# A nanobody against a Pontibacter lipocalin family protein

Target, a lipocalin family protein from Pontibacter: MKLTTIRSLLFALSILSFLTSCEKDEEDSELSRTELLTAETWNGDRILIGGQDAADYPGAANLVPDPKSLRITFNTDGTFTGQYTQNGQTIPASGNWELSEDEQTITGDFFGLASEAEIETLTTSNLNLTTTVQLPNFPFPLPAELRLVR

Starting nanobody, numbered sequentially along the chain: EVQLQASGGGFVQPGGSLRLSCAASGYISDVPIVGWFRQAPGKEREFVSAILRSLGGRTYYADSVKGRFTISRDNSKNTVYLQMNSLRAEDTATYYCAPIDIGAEDVVKQPYDYWGQGTQVTVSS

Modelled complex:
Amino acid sequence: MKLTTIRSLLFALSILSFLTSCEKDEEDSELSRTELLTAETWNGDRILIGGQDAADYPGAANLVPDPKSLRITFNTDGTFTGQYTQNGQTIPASGNWELSEDEQTITGDFFGLASEAEIETLTTSNLNLTTTVQLPNFPFPLPAELRLVR
Amino acid sequence: EVQLQASGGGFVQPGGSLRLSCAASGYISDVPIVGWFRQAPGKEREFVSAILRSLGGRTYYADSVKGRFTISRDNSKNTVYLQMNSLRAEDTATYYCAPIDIGAEDVVKQPYDYWGQGTQVTVSS
């Protein structure tokens, strides 16, 4: 009877230790940038052009993908897969990606909009990329931002 | 949709200065990109300058006016300005301000009523 009580206490302590190990999410900012990028698929949230949400420009749907349709998965082997919807068509994408030596820029193919971007924000749940786009028949290049979430 | 109207044109000698105004029917702060364009007789409309609402009001200039013209935005006066210095005869044109829609196929070829009346600038000795 007393030995059974000690086993129950140790079992409860093991459960408590297991629960406290879930606090690792509070330290996700200490993960490497590669570990954060490759952890799981990124989903699109917003596309900004000239500092303004693309949805605020009439007719922009012909020039940029549906922001909420963006999907990209970065693999540790240096490949990526993804997709996006533009003009009602879902377009698959794949290729290679690479972080710069200082890990501030990433090269690849970002939904047909850019092949290189600066990483403005990278957390466990947010990836914001900044770049410059030259739109067709537009008199100057515009800053662009891709905001992705998970 | 915010309508924009250019004003402040006039006659000026070479080397002179002139300031154009672009007034909004609604709030200028609702227009993400304001552009200045110009058209001389017998020529196509061309880009002159632009200012973004965002990104600290980032500005853009055609090479032909860079260093001589300055675009600015004053939200308290609901106006975008184009300060034109060191004016030359080739700056003679009708000047227009308009919203720039990134979705437009070719902004300079938009229909006539997109541009409004504009304001005439004449640089002559």

Every structure and outcome here is a computed prediction, and none was measured experimentally.

## CDR1 and CDR2

In round 1, Pro32Met + Ala50Ile was predicted to make the binder inferior to the starting sequence. Met32 in CDR1 kept proline's contacts with target Gln52 and Tyr57 and added Asp56, while Ile50 in CDR2 reached target Phe138 as well as Phe140. The extra packing may not have offset the loss of binder Ser54's hydrogen bond to the target's Gly51 backbone.

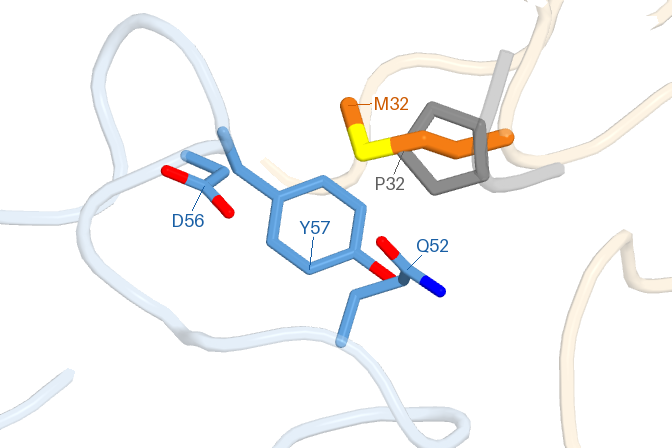
Pro32Met beside target Gln52, Asp56 and Tyr57, with the old side chain gray, the new one orange and target residues blue. Here and below, any dashes link polar atoms that lie close in one sampled model; the text goes by what most predictions agree on, which may be fewer bonds.

## CDR2 and the middle of CDR3

With Leu55Asn + Ile102Arg in round 2, predicted affinity fell sharply. Asn55 retained target Pro143 but left Gly50 and Gly51. In CDR3, Ile102 had nestled among target Ile49, Tyr57, Ala60, Leu135 and Phe138, whereas Arg102 only grazed the surface. That largely hydrophobic patch probably suited a charged side chain poorly.

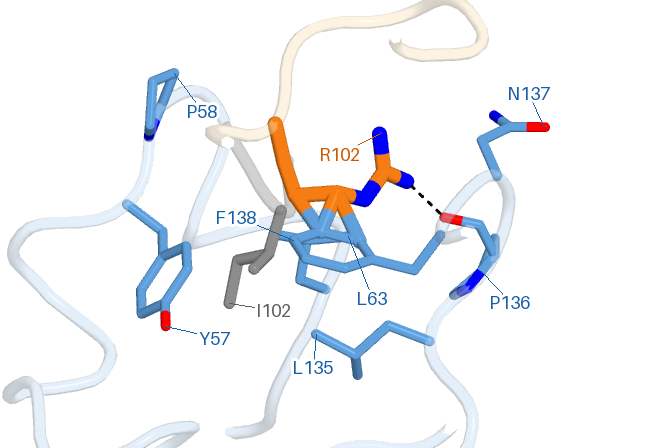
Ile102Arg with target Tyr57, Pro58, Leu63, Leu135 and Phe138.

The round 3 binder, carrying Leu52Arg + Arg53Leu, was expected to bind far less avidly than the parent sequence. Binder Leu52 had rested on target Gly50, and Arg53 had hydrogen-bonded to target Gln52. The variant could not be placed reliably, so neither substitution could be singled out.

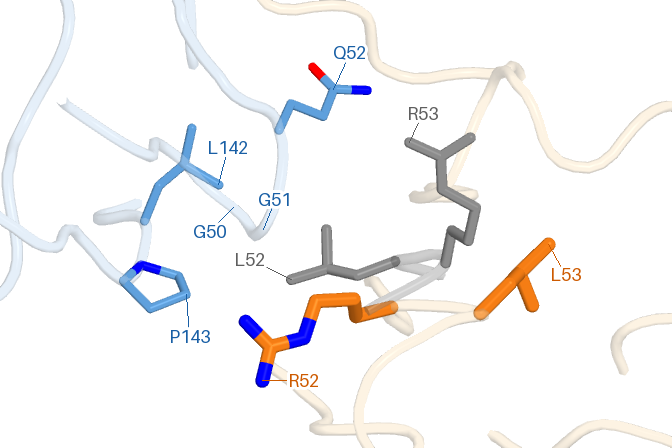
Leu52Arg + Arg53Leu near target Gly50, Gly51, Gln52, Leu142 and Pro143.

Round 4, Ile102Thr + Glu105Met, was strongly unfavorable for modelled binding. The smaller, more polar Thr102 only skimmed the hydrophobic patch, and Met105 lacked Glu105's backbone hydrogen bond to target Asn137. Either loss could have contributed.

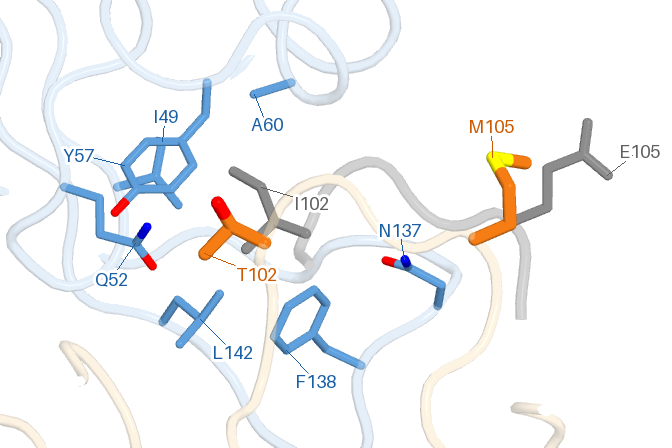
Ile102Thr + Glu105Met with target Ile49, Gln52, Tyr57, Asn137 and Phe138.

For Ile102Val + Gly103Tyr in round 5, predicted affinity went up. Gly103 had hardly met the target, but Tyr103 lay against target Ile49, Gln52, Ala54, Tyr57, Gly59, Ala60, Leu63 and Val64 and hydrogen-bonded to the backbone of Ile49 and Gln52. Val102 contacted target Ile49, Phe138 and Leu142, and its backbone bonded to Gln52.

The pose shifted, trading the hydrogen bonds of binder Arg53 and Ser54 for one from the Ile100 backbone to target Gln52. Tyrosine plausibly filled space that glycine had left empty, although the substitutions were not tested apart. This variant became the parent sequence.

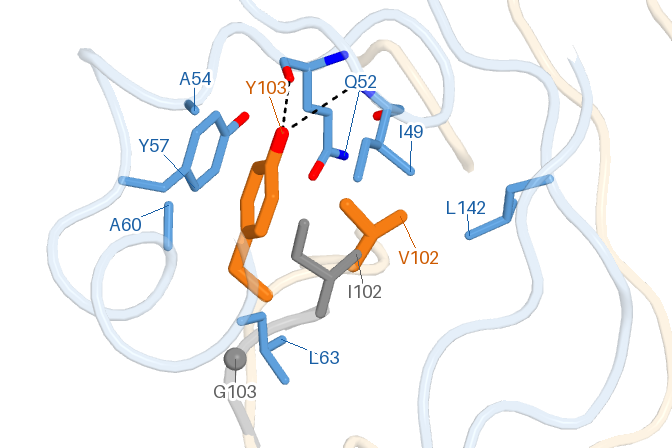
Ile102Val + Gly103Tyr among target Ile49, Gln52, Ala54, Tyr57, Ala60, Leu63 and Leu142.

In round 6, Ala50Phe + Asp101Glu presumably left the binder inferior to the parent sequence. Phe50 extended from target Phe140 to Phe138 and Leu142, and Glu101 stayed on Tyr57. However, binder Val102 lost target Phe138, and Tyr103 lost Gly59 and Val64, suggesting that added bulk disturbed CDR3.

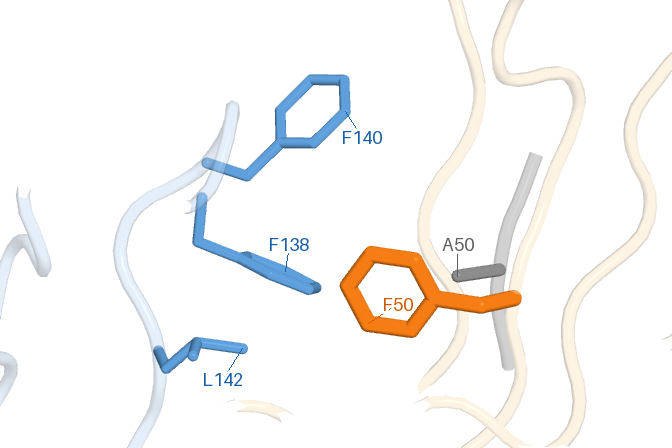
Ala50Phe against target Phe138, Phe140 and Leu142.

With Val102Tyr + Glu105His in round 7, computed affinity decreased. Tyr102 kept valine's partners, added target Leu135 and hydrogen-bonded to the Ile49 backbone, while His105 lost a faint contact with Asn137. Binder Ile100 lost its bond to target Gln52, and Asp101 left Tyr57, so the ring may have fitted at its neighbors' expense.

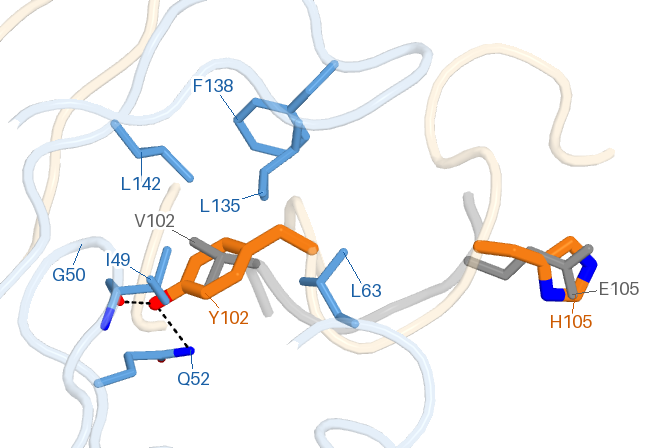
Val102Tyr + Glu105His with target Ile49, Gln52, Leu135, Phe138 and Leu142.

The round 8 variant, Arg53His + Asp101Ser, was expected to bind less avidly than the parent sequence. Arg53 had only brushed target Gly51, and His53 found no lasting partner. Ser101 loosened aspartate's packing against target Tyr57, the clearer structural loss.

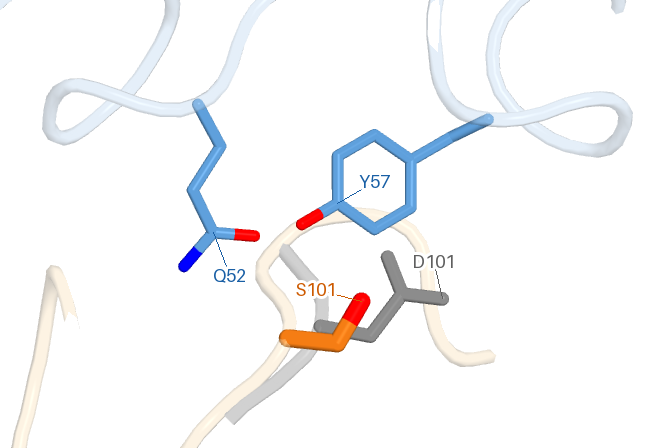
Asp101Ser beside target Gln52 and Tyr57.

## CDR2 and the length of CDR3

Round 9, Leu55Thr + Tyr112Pro, was favorable for predicted binding. Thr55 gave up leucine's contact with target Pro143, and position 112, late in CDR3, held no persistent contact as either residue. Binder Arg58 settled on target Pro143 and Tyr60 on Leu142, but other packing was lost, and the contacts did not explain the gain. Both substitutions entered the parent sequence.

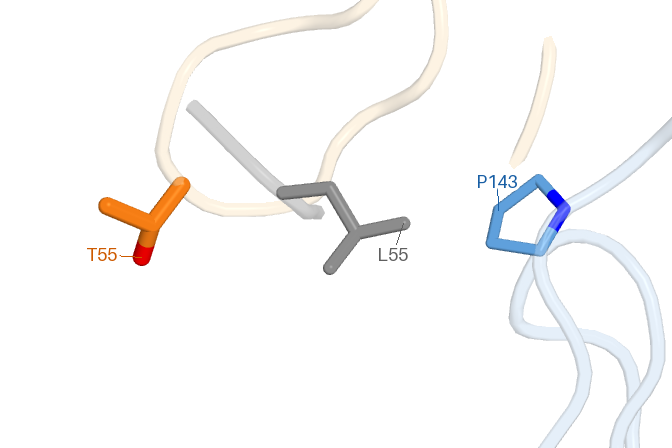
Leu55Thr beside target Pro143.

For Arg58Ser + Tyr103His in round 10, predicted affinity dropped steeply. Ser58 no longer reached target Pro143. His103 lost tyrosine's backbone hydrogen bonds and its packing on target Ile49, Ala54 and Leu135, perhaps because the smaller, more polar ring could not span the site. Framework Tyr60 also lost its bond to the target's Pro141 backbone.

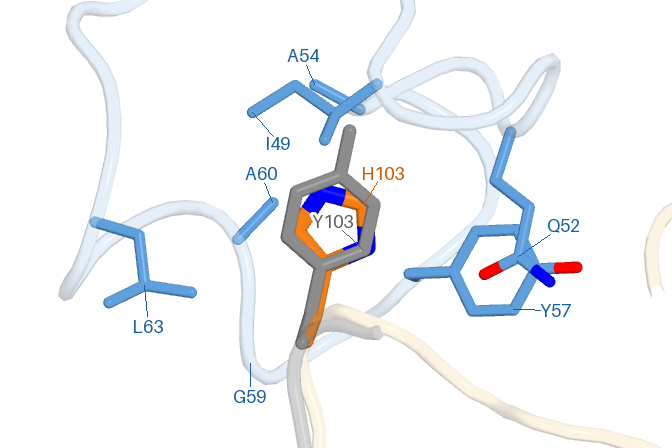
Tyr103His among target Ile49, Gln52, Ala54, Tyr57, Gly59, Ala60 and Leu63.

In round 11, Arg58Ser + Ile100Arg presumably made the binder far inferior to the parent sequence. Arg100 preserved isoleucine's contacts with target Gln52 and Phe138 and added a hydrogen bond to the Asn137 backbone. Yet Ser58 again left target Pro143, and binder Tyr60 again lost Pro141 and Leu142. The repetition hinted that a long side chain at 58 supported this edge.

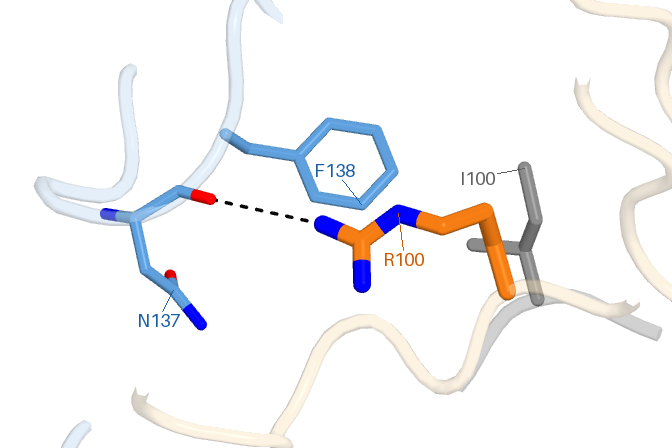
Ile100Arg beside target Asn137 and Phe138.

With Ile33Lys + Arg58Leu in round 12, expected affinity decreased greatly. Binder Ile33 had lain against target Gly50, and Arg58 against Pro143. No dependable pose emerged, leaving the cause unresolved.

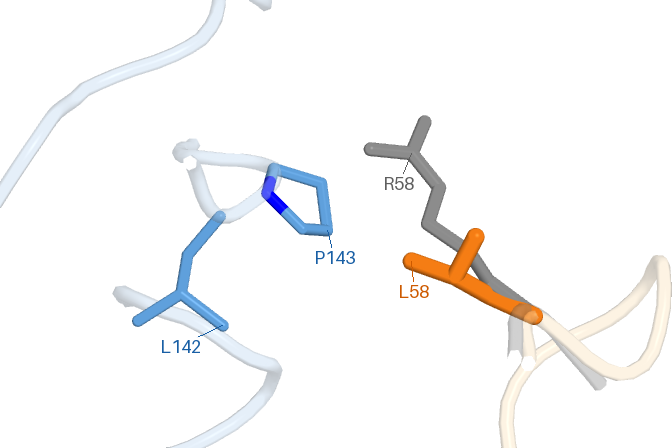
Arg58Leu, laid onto the earlier design's pose, near target Leu142 and Pro143.

The round 13 binder, with Ala104Leu + Glu105Ser, was predicted to bind about as avidly as the parent sequence, which was retained. Both original residues had only grazed target Asn137. Ser105 still did, and Leu104 brushed Phe138, consistent with peripheral positions.

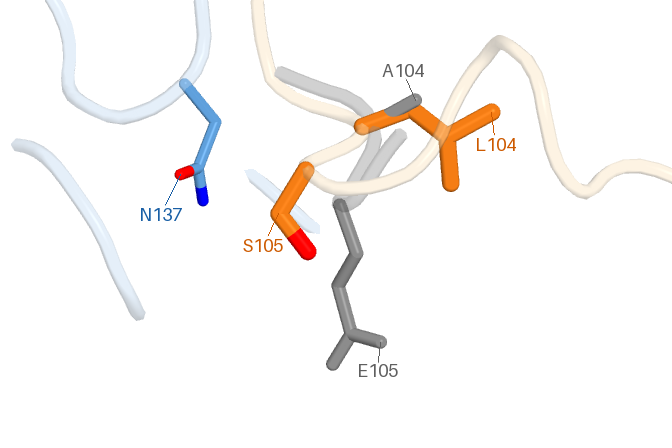
Ala104Leu + Glu105Ser near target Asn137.

Round 14, Asp101Gly + Tyr103Phe, was unfavorable for modelled binding. Gly101 gave up target Tyr57. Phe103 kept much of tyrosine's packing but none of its hydrogen bonds to the target backbone. The hydroxyl probably mattered, though the accompanying glycine prevented a clean comparison.

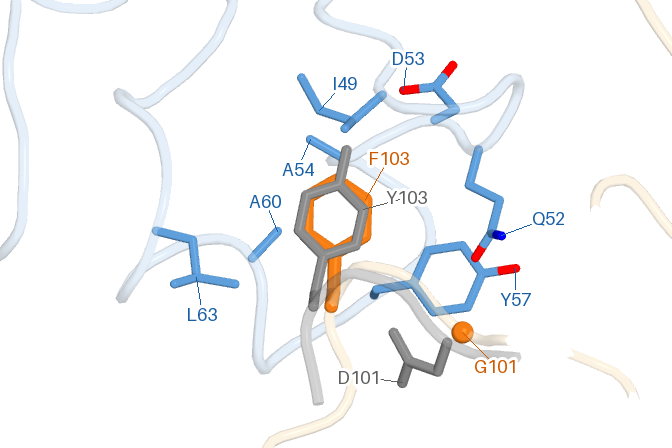
Asp101Gly + Tyr103Phe with target Ile49, Gln52, Ala54, Tyr57, Ala60 and Leu63.

## The loops around target Gly51 and Gln52

For Pro32Tyr + Thr55Tyr in round 15, predicted affinity rose. Tyr32 added target Gly51 to proline's contact with Gln52. Where Thr55 had held nothing, Tyr55 lay across target Gly50, Gly51, Pro143 and Glu145, hydrogen-bonding to Glu145 and the Gly51 backbone. Glycines expose their backbone, which plausibly suited a flat ring with a polar tip. Although binder Arg58 eased off target Pro143, the pair was carried forward.

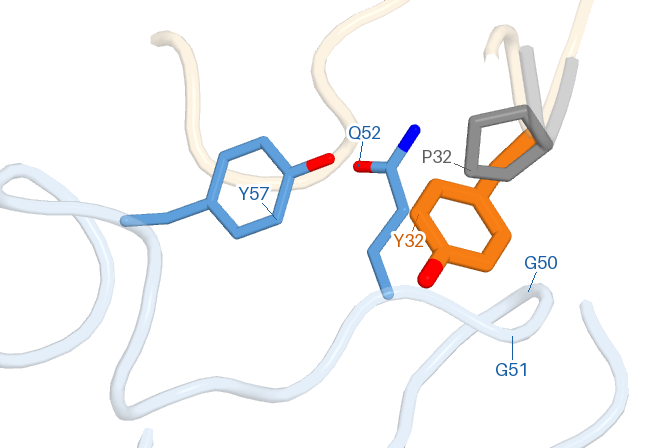
Pro32Tyr beside target Gly50, Gly51, Gln52 and Tyr57.

In round 16, Tyr55Leu + Tyr103Leu was predicted to leave the binder far inferior to the parent sequence. Leu55 held no stable contact. Leu103 kept target Ile49, Gln52, Ala54 and Tyr57 but lost the helical stretch from Gly59 to Leu63, along with Val64. The hydrogen bonds of both tyrosines vanished, suggesting that hydrophobicity alone was insufficient.

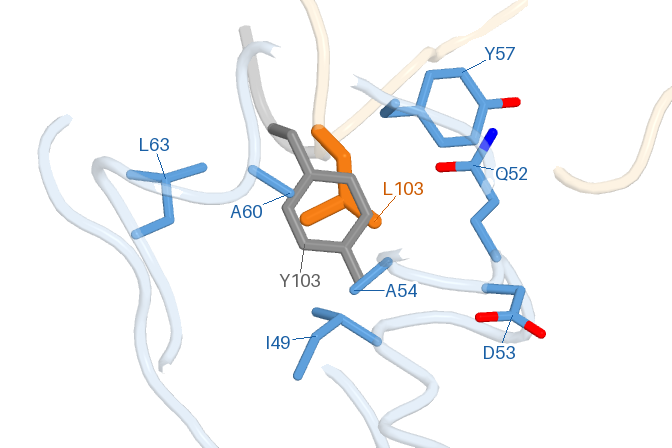
Tyr103Leu among target Ile49, Gln52, Ala54, Tyr57, Ala60 and Leu63.

With Tyr32Lys + Arg58Met in round 17, computed affinity stayed about level, and the parent sequence was kept. Lys32 contacted target Gly51 and Gln52 as tyrosine had, and Met58 packed against Pro143. Position 32 apparently needed no ring, which pointed indirectly to Tyr55 as the main contributor in round 15.

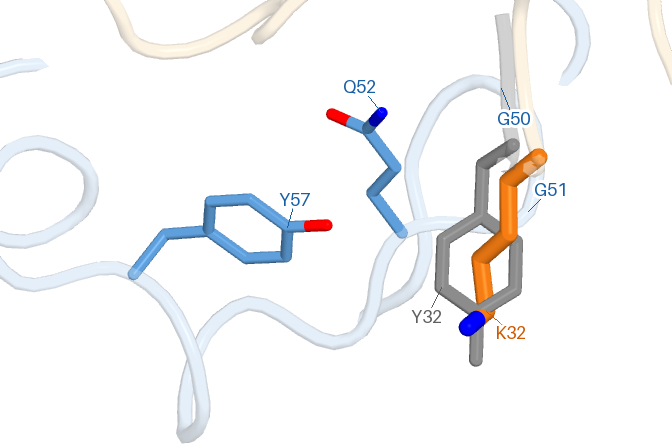
Tyr32Lys beside target Gly50, Gly51, Gln52 and Tyr57.

## The whole interface

The best design came from round 15 and differed from the start by Pro32Tyr + Leu55Tyr + Ile102Val + Gly103Tyr + Tyr112Pro. It was predicted to bind far better than the starting nanobody, with a confidently modelled interface.

Final sequence: EVQLQASGGGFVQPGGSLRLSCAASGYISDVYIVGWFRQAPGKEREFVSAILRSYGGRTYYADSVKGRFTISRDNSKNTVYLQMNSLRAEDTATYYCAPIDVYAEDVVKQPPDYWGQGTQVTVSS

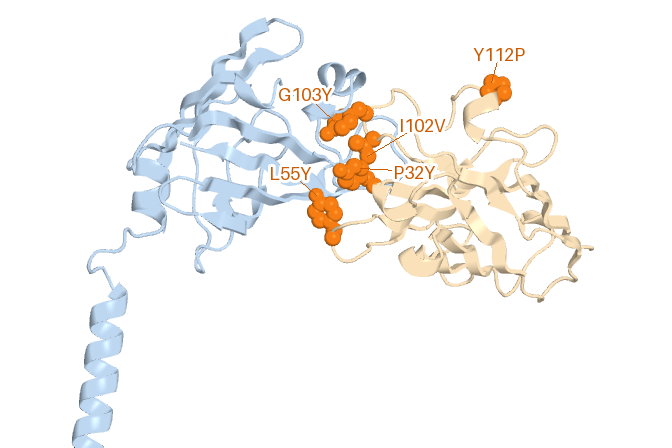
The final complex, with the target pale blue, the binder pale orange and side chains that differ from the start as orange spheres.

The predictions favored tyrosine at binder position 103, packing from target Ile49 to Val64 while hydrogen-bonding to exposed backbone, and another at 55, bridging target Gly51 and Glu145. They favored a compact hydrophobic residue such as valine at 102, against target Ile49, Phe138 and Leu142. Support came from binder Ile100 at target Gln52, Asp101 at Tyr57, and Phe47, Ala50 and Tyr60 around Phe140. Binder positions 32, 104 and 105 appeared more tolerant, and 58 accepted the long side chains of arginine and methionine.

Because substitutions came in pairs, the cautions remained inferences. The predictions disfavored replacing Tyr103, putting arginine, threonine or tyrosine at 102, enlarging Ala50, and shortening 58 or 101. Added contacts tended not to help when they came with lost packing or hydrogen bonds elsewhere in the interface.